# Designing a minibinder for a Salinimonas DUF2750 protein

The target is a DUF2750 domain-containing protein from Salinimonas.

Target sequence: MFPETITTTLSSAIVKQAASLDASQRQELFLHYVEKAGQIWMKQGRDGYVMIAPDQAEAVADFSAILPLWPHKDLVHLWAPANSQDSEPANVSLDDFCETWLPGLQKNNIGLLLFPTDEDAGVVLSADELSDSLFESDNKRG

Starting binder: SRELMLYFFSGLTEQEKKENFQELLNFFYFITGEEGVTEEEFKEILKLAAKTEPRPKKKRKYSNVVQVSKKEMNERIFGKDYFKN

Backbone model:
Amino acid sequence: MFPETITTTLSSAIVKQAASLDASQRQELFLHYVEKAGQIWMKQGRDGYVMIAPDQAEAVADFSAILPLWPHKDLVHLWAPANSQDSEPANVSLDDFCETWLPGLQKNNIGLLLFPTDEDAGVVLSADELSDSLFESDNKRG
Amino acid sequence: SRELMLYFFSGLTEQEKKENFQELLNFFYFITGEEGVTEEEFKEILKLAAKTEPRPKKKRKYSNVVQVSKKEMNERIFGKDYFKN
């Protein structure tokens, strides 16, 4: 069976190409991949979850904080800002994320940054927008 | 999703395509959900993938990166009612 959690590791060719995509392409890859894998990855350091504080200079000033997400543990390292040293990938199941995290993230106005890299941060969605996008990726009806 | 995968494959060298053929086919299936794509059809898909350079025009970076403790994150996620009695 090839389509398990899309393997425990990604080949360097796949990692390289995923990192080369633009922000909207990484968003699309993120959505499709997590639907099949059933897992969402975050970056966690010794003091907790790595997040982005509000930045009034950018279009994302409406969020109280931004939580970066990745579709696979081998892609998390593509974004490694200074305050994330010694961090590791940490995962949550897609079901748990949608059921317990997204409602709170929406209530507290926390945005989701999809698949950032050091070269380009990426698309930010609200929890409701991400929830809607994940529901649309359901293949049952296809 | 097909369009995404064509862009994705366009940056691979011929050697990378040959060395990783099965993984790329599996990845194509995983992203597109299309079953029944034969190896011959996938070879044609790889040939059709044109090299397309993204426009790395503006790179957005966030300099205000922090760590939020698990306890603080739980309070922010659950919004544990402010006890404003």
């Amino acid at each position: 069976m090839f389509p398990e959690t899309i393997t425990t590791t990604l080949s360097s060719a796949i990692v390289k190409q995923a990192a080369s995509l633009d922000a909207s392409q990484r968003q699309e890859l993120f959505l499709h991949y997590v639907e099949k894998a059933g897992q969402i990855w975050m970056k966690q350091g010794r003091d907790g979850y790595v997040m982005i504080a509000p930045d009034q200079a950018e279009a994302v000033a409406d969020f109280s904080a931004i939580l970066p997400l990745w579709p696979h543990k081998d892609l998390v390292h593509l974004w490694a800002p200074a305050n994330s040293q010694d961090s590791e990938p940490a995962n949550v199941s897609l079901d748990d994320f949608c059921e317990t995290w997204l409602p709170g993230l929406q209530k507290n106005n926390i945005g989701l940054l999809l698949f950032p890299t050091d070269e380009d941060a990426g698309v930010v969605l609200s929890a409701d927008e991400l929830s809607d996008s994940l529901f649309e990726s359901d293949n049952k009806r296809g | 999703s097909r369009e995404l995968m064509l862009y994705f494959f366009s940056g691979l060298t011929e050697q990378e395509k040959k060395e990783n053929f099965q993984e790329l086919l599996n990845f194509f299936y995983f992203i597109t959900g299309e079953e029944g794509v034969t190896e011959e059809e996938f070879k044609e898909i790889l040939k059709l993938a044109a090299k397309t350079e993204p426009r790395p025009k503006k790179k957005r970076k966030y300099s205000n990166v922090v760590q939020v403790s698990k306890k603080e994150m739980n309070e922010r996620i659950f919004g544990k009612d402010y006890f404003k009695n």

Every structure and outcome here is a computed prediction, and no binding has been measured.

## 1. Position 65

What happens if we swap valine 65 to tyrosine in the binder's strand?

The design is predicted to bind better and becomes the parent sequence, the one that further swaps build on. Val65 touches the target's Trp79, Pro81 and Asn83, whereas Tyr65 keeps only Pro81. Aromatic rings often sit well against proline, which may help, but the contacts alone do not explain the gain.

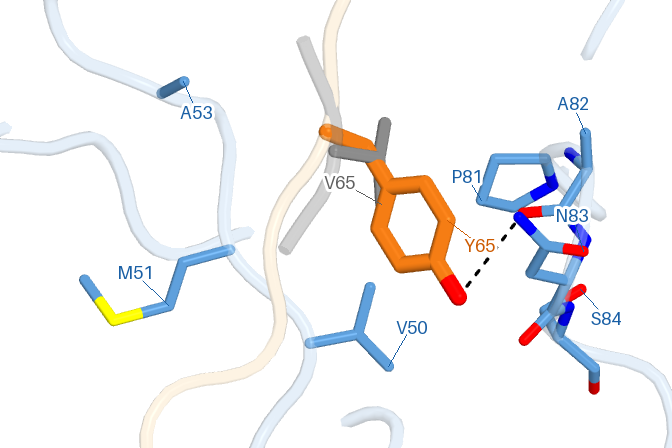
Valine 65 (gray) to tyrosine (orange), with target residues including Pro81 and Asn83 in blue. Dashes in these pictures mark polar contacts in a single prediction; the description keeps to bonds found in a majority of the models.

## 2. Positions 12 and 34

How do two loop swaps fare, leucine 12 to alanine and glutamate 34 to aspartate?

The pair is predicted to bind worse and is dropped. Leu12 rests against the target's Ala13 and Gln17, while the short alanine hardly reaches Gln17. Position 34 has no lasting contact either way, so lost leucine packing is the likelier cause, though neither swap is tested alone.

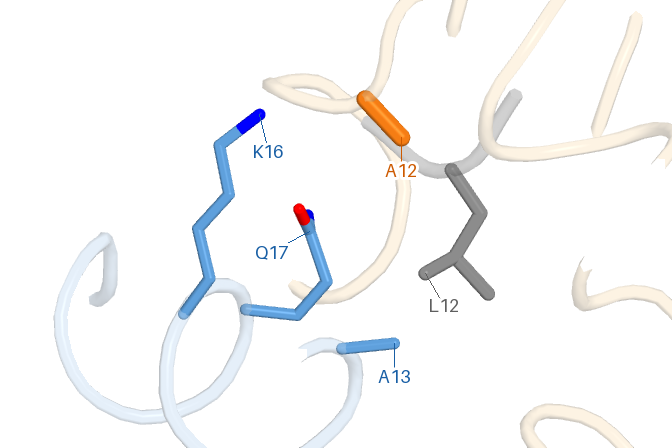
Leucine 12 to alanine, beside target Ala13, Lys16 and Gln17.

## 3. Positions 67 and 68

Within the strand, what comes of glutamine 67 to proline with valine 68 to methionine?

Predicted binding is about the same, so the parent sequence stays. Proline gives up glutamine's packing against target Gly45 and Val50, and touches Asp47 without hydrogen bonding to it. Met68, like valine, pairs with the backbone of target Tyr49 and lies against Met51, perhaps keeping the strand anchored.

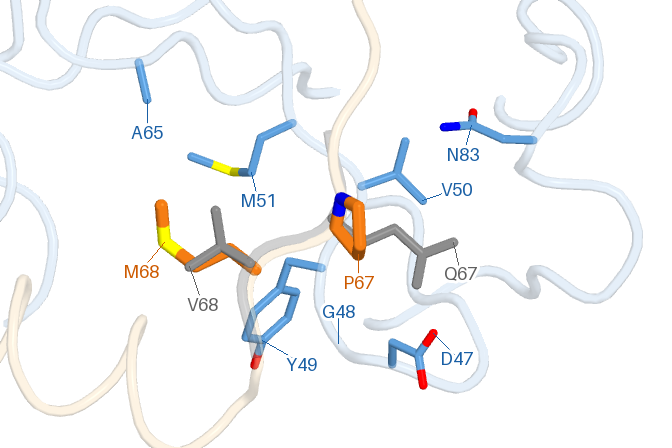
Glutamine 67 to proline and valine 68 to methionine, near target Asp47, Tyr49 and Met51.

## 4. Positions 31 and 57

Does anything change with isoleucine 31 to valine in the second helix and lysine 57 to arginine in a loop?

This design is predicted to bind about as well as the parent sequence and is not kept. Val31 only grazes the target's Leu29, His32 and Tyr33, where isoleucine sits closely, and Arg57 loses a hydrogen bond to the backbone of target Ala19. The contacts do not show why this loosening is tolerated.

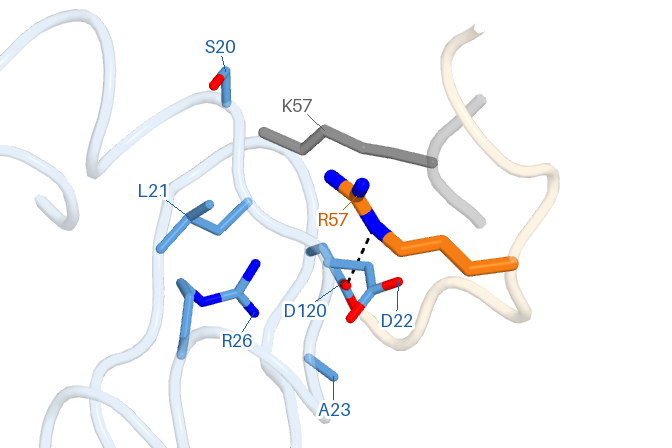
Lysine 57 to arginine near target Ser20, Leu21 and Asp22, with the old binder overlaid on the new pose.

## 5. Position 66

What does the strand swap valine 66 to phenylalanine do?

It leaves predicted binding essentially unchanged, and the parent sequence stands. Both residues make a backbone hydrogen bond with target Met51 and lie against Met51 and Ala53. The ring also reaches target Ile52, so there appears to be room for it, without a clear benefit in this design.

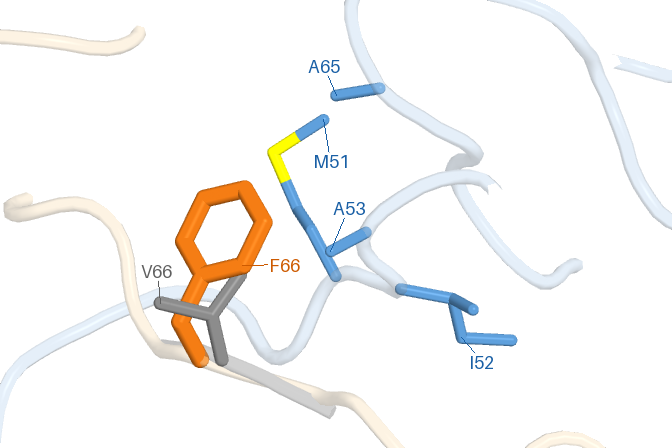
Valine 66 to phenylalanine, beside target Met51, Ile52 and Ala53.

## 6. Positions 8 and 70

What about phenylalanine 8 to tyrosine in the first helix, with lysine 70 to serine in the fourth?

The design is predicted to bind much as before, and neither swap is adopted. Tyr8 keeps the ring's place among target Ile14, Gln17, Ala18, Leu21 and Leu29, adding a hydrogen bond to the Ile14 backbone. Ser70 trades packing against target Gln44 and Tyr49 for a hydrogen bond to Gln44. The swaps may each be neutral, or they may cancel.

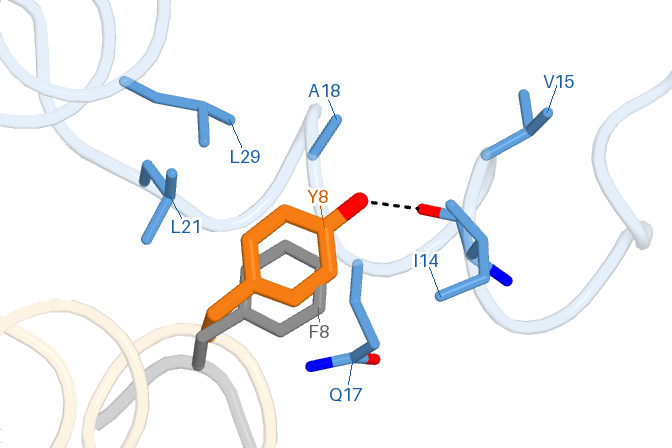
Phenylalanine 8 to tyrosine, among target Ile14, Gln17, Leu21 and Leu29.

## 7. Positions 33 and 76

How does the binder respond to glycine 33 to glutamine in a loop and arginine 76 to asparagine in the fourth helix?

It is predicted to bind better, and both swaps enter the parent sequence. Gln33 lays a side chain against target Lys36, which glycine scarcely meets. Asn76 preserves arginine's contacts with target Asn108 and Ile110, and elsewhere binder Arg55 gains a hydrogen bond to target Ser24. The added packing is a plausible contributor, but the credit cannot be divided.

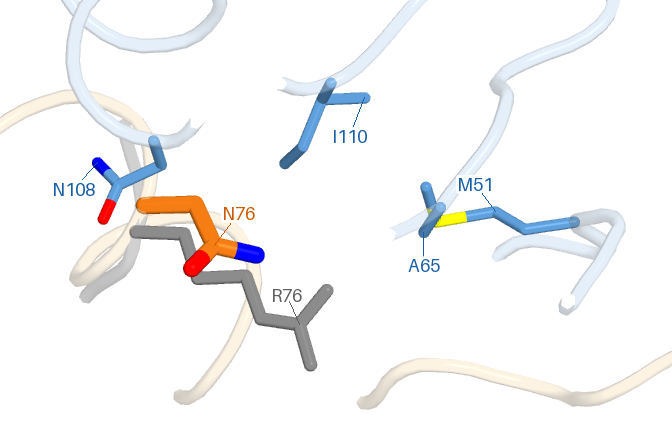
Arginine 76 to asparagine, near target Asn108 and Ile110.

## 8. Position 30

What follows from swapping phenylalanine 30 to leucine in the second helix?

The leucine design is predicted to bind worse and is set aside. Phe30 lies against target Ile6, Tyr33, Lys36 and Ala37. Leucine picks up target Glu4 but loses Ala37, and the binder's Leu24, Phe27 and Ile31 also shed contacts. The broad ring may help seat the whole helix.

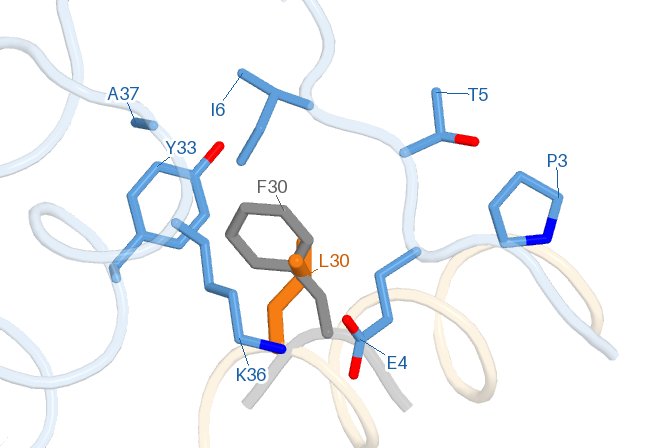
Phenylalanine 30 to leucine, among target Ile6, Tyr33, Lys36 and Ala37.

## 9. Positions 3 and 30

And if phenylalanine 30 to leucine comes with glutamate 3 to isoleucine in the first helix?

This too is predicted to bind worse than the parent sequence, which stays. Ile3 merely brushes target Gln25. Leu30 now touches target Thr5 and Ile6 and loses Tyr33, Lys36 and Ala37, again suggesting that leucine holds this patch less well than the ring.

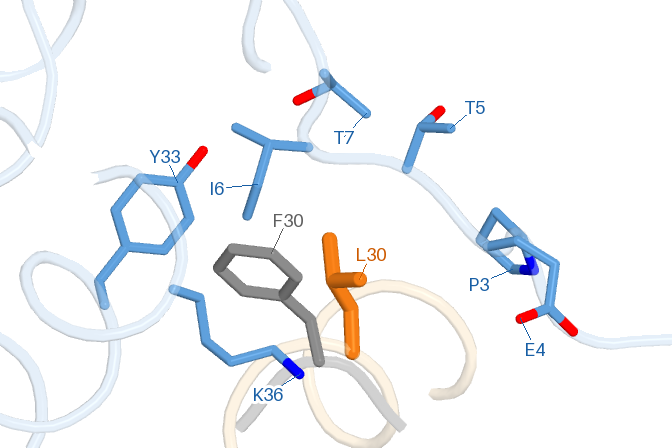
Phenylalanine 30 to leucine, with target Thr5, Ile6, Tyr33 and Lys36.

## 10. Positions 4 and 27

What is the effect of larger side chains in the first two helices, leucine 4 to phenylalanine and phenylalanine 27 to tryptophan?

The design is predicted to bind far worse and is discarded. Phe4 meets the same target residues as leucine: Leu21, Gln25, Glu28 and Leu29. Trp27 keeps target Ile14, Leu29 and Tyr33 and adds Leu10. Binder Ile31 and Lys57 lose contacts, however, so extra bulk at either position may be displacing other parts of the binder.

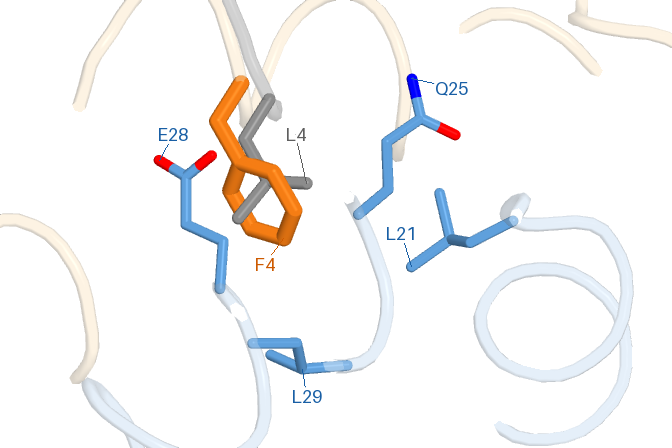
Leucine 4 to phenylalanine, against target Leu21, Gln25, Glu28 and Leu29.

## 11. Position 30

How does a small branched side chain compare, with phenylalanine 30 to valine?

With valine the binder is predicted to bind worse, so Phe30 remains. Val30 touches target His32, Tyr33 and Lys36 but misses Ile6 and Ala37, and binder Ile31 loses packing too. Valine is probably too short to span the patch, and its branching also suits helices poorly.

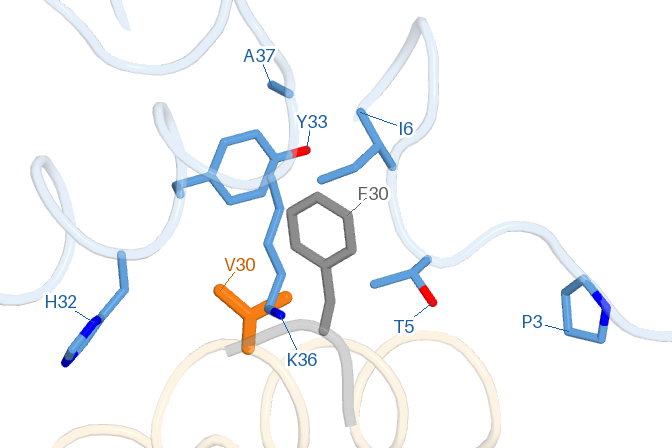
Phenylalanine 30 to valine, near target His32, Tyr33 and Lys36.

## 12. Position 4

What does leucine 4 to phenylalanine do on its own?

Even alone, it gives a design predicted to bind far worse, and Leu4 stays. The ring has the same target neighbours as leucine, but binder Phe8 and Ile31 both lose target Leu29, which suggests crowding. This swap could account for the drop in design 10, leaving the effect of Trp27 unknown.

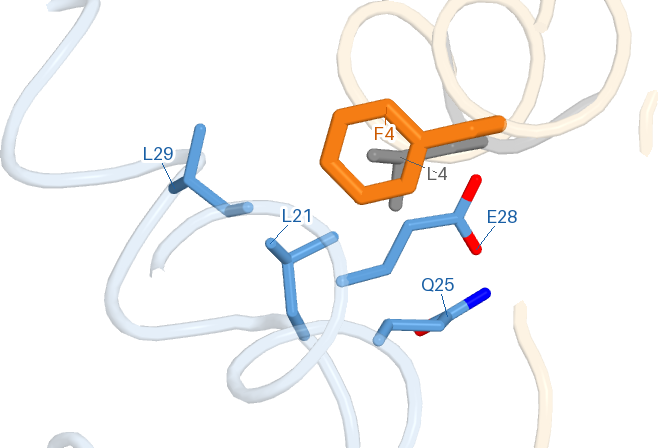
Leucine 4 to phenylalanine, with target Leu21, Gln25, Glu28 and Leu29.

## 13. Position 1

At the binder's very tip, what results from serine 1 to methionine?

The design is predicted to bind far worse and is not carried forward. Ser1 only skims target Glu28 and His32, while Met1 bonds to Glu28 through its backbone and leans on His32. Binder Ile31 loses His32, and binder Arg55 loses target Ser24 and Gln25. Methionine may compete with Ile31 for space, though the contacts hardly explain so large a drop.

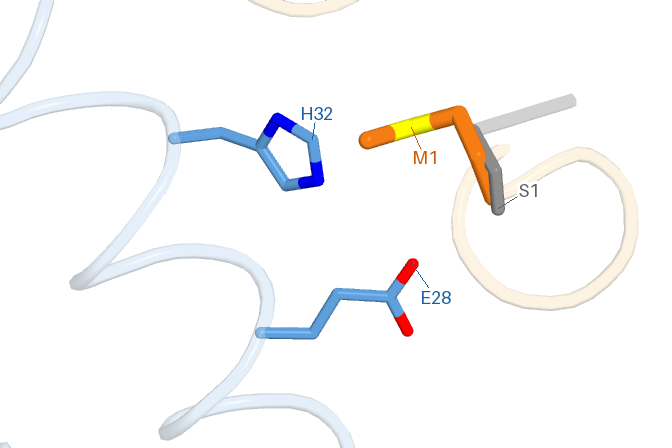
Serine 1 to methionine, beside target Glu28 and His32.

## 14. Positions 7 and 65

What if we swap tyrosine 7 to phenylalanine in the first helix and tyrosine 65 to lysine in the strand?

The result is predicted to bind far worse, so both tyrosines stay. Phe7 has a looser hold on target Gln25. Lys65 gains a backbone hydrogen bond with target Ala53 but gives up Ile52, Trp79 and Pro81, which Tyr65 touches in the current parent sequence. A charged chain probably suits that nonpolar patch poorly, although position 7 may share the blame.

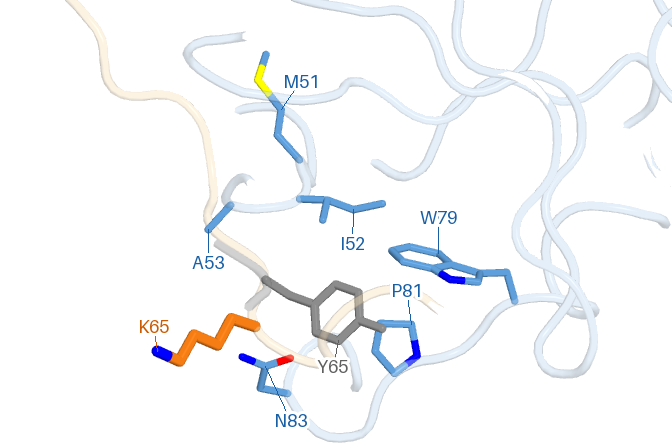
Tyrosine 65 to lysine, near target Ile52, Ala53, Trp79 and Pro81.

## 15. Positions 30 and 65

How do the polar swaps phenylalanine 30 to glutamate and tyrosine 65 to glutamine turn out?

This combination is predicted to bind worse and is left behind. Glu30 forms hydrogen bonds with target Thr7 and Tyr33 but loses Ala37, while Gln65 retains only target Pro81. The new hydrogen bonds apparently do not repay the lost aromatic packing, at one site or both.

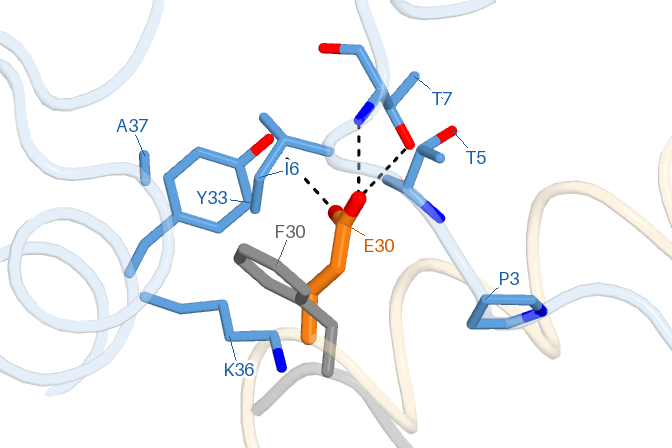
Phenylalanine 30 to glutamate, among target Ile6, Thr7, Tyr33 and Lys36.

## 16. Positions 48 and 66

What happens when leucine 48 to glutamate, in the third helix, accompanies valine 66 to phenylalanine?

The design is predicted to bind better, and both swaps are kept. Phe66 preserves the backbone pairing with target Met51 and extends its packing to Ile52 and Ala65. Position 48 has no persistent target contact before or after, so any effect there is presumably indirect. Phe66 alone is neutral in an earlier parent sequence, so the gain could reflect Glu48, the changed background or the combination.

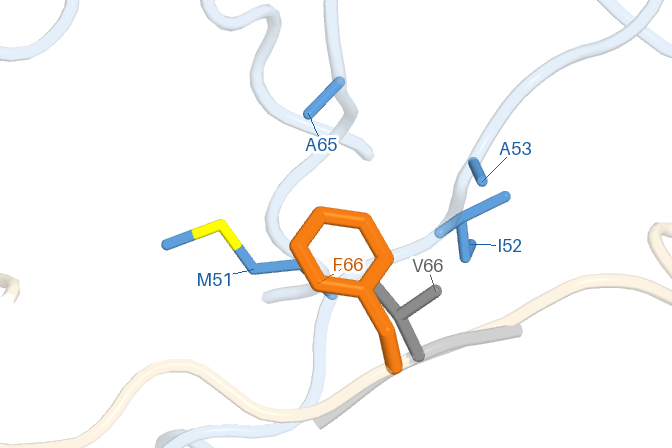
Valine 66 to phenylalanine, with target Met51, Ile52, Ala53 and Ala65.

## The resulting binder

Design 16 is the best overall and is predicted to bind far better than the starting binder, with a confidently modelled interface. It carries glycine 33 to glutamine, leucine 48 to glutamate, valine 65 to tyrosine, valine 66 to phenylalanine and arginine 76 to asparagine.

Final sequence: SRELMLYFFSGLTEQEKKENFQELLNFFYFITQEEGVTEEEFKEILKEAAKTEPRPKKKRKYSNYFQVSKKEMNENIFGKDYFKN

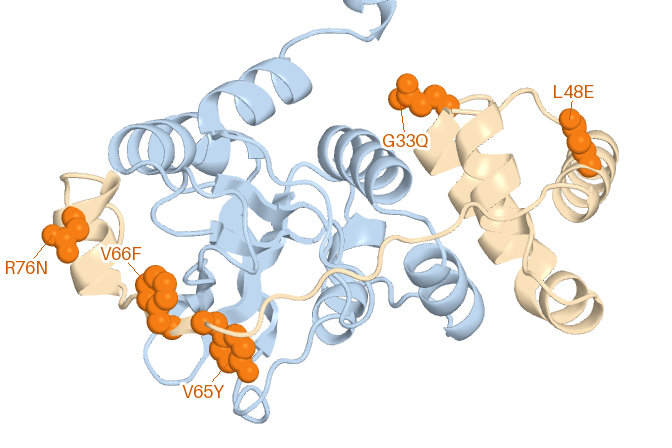
The final complex, with the target pale blue, the binder pale orange and side chains that differ from the start as orange spheres.

## What this target wants from a binder

Against the target's helical face, around Ile14, Leu29 and Tyr33, the predictions favor hydrophobic side chains of closely matched size. On the binder, that means leucine over phenylalanine at position 4, and phenylalanine over leucine, valine or glutamate at position 30. The binder's Phe8, Leu12, Phe27 and Ile31 complete this surface.

Along target Tyr49 to Ala53, the favored designs pair backbone to backbone through binder positions 64, 66 and 68. Tyrosine fares best among the residues tried at position 65, beside target Trp79 and Pro81, and position 66 accepts valine or phenylalanine. In the final model, binder Met73, Phe78, Tyr82 and Phe83 also gather around target Trp101, though no swap tests them. Binder Gln33, Glu48 and Asn76 are supported only as members of paired swaps.

The predictions argue against a ring at binder position 4, methionine at position 1, and designs that trade the aromatic residues at 30 or 65 for smaller or charged ones. They favor preserving the fit of these nonpolar patches over adding contacts at their expense.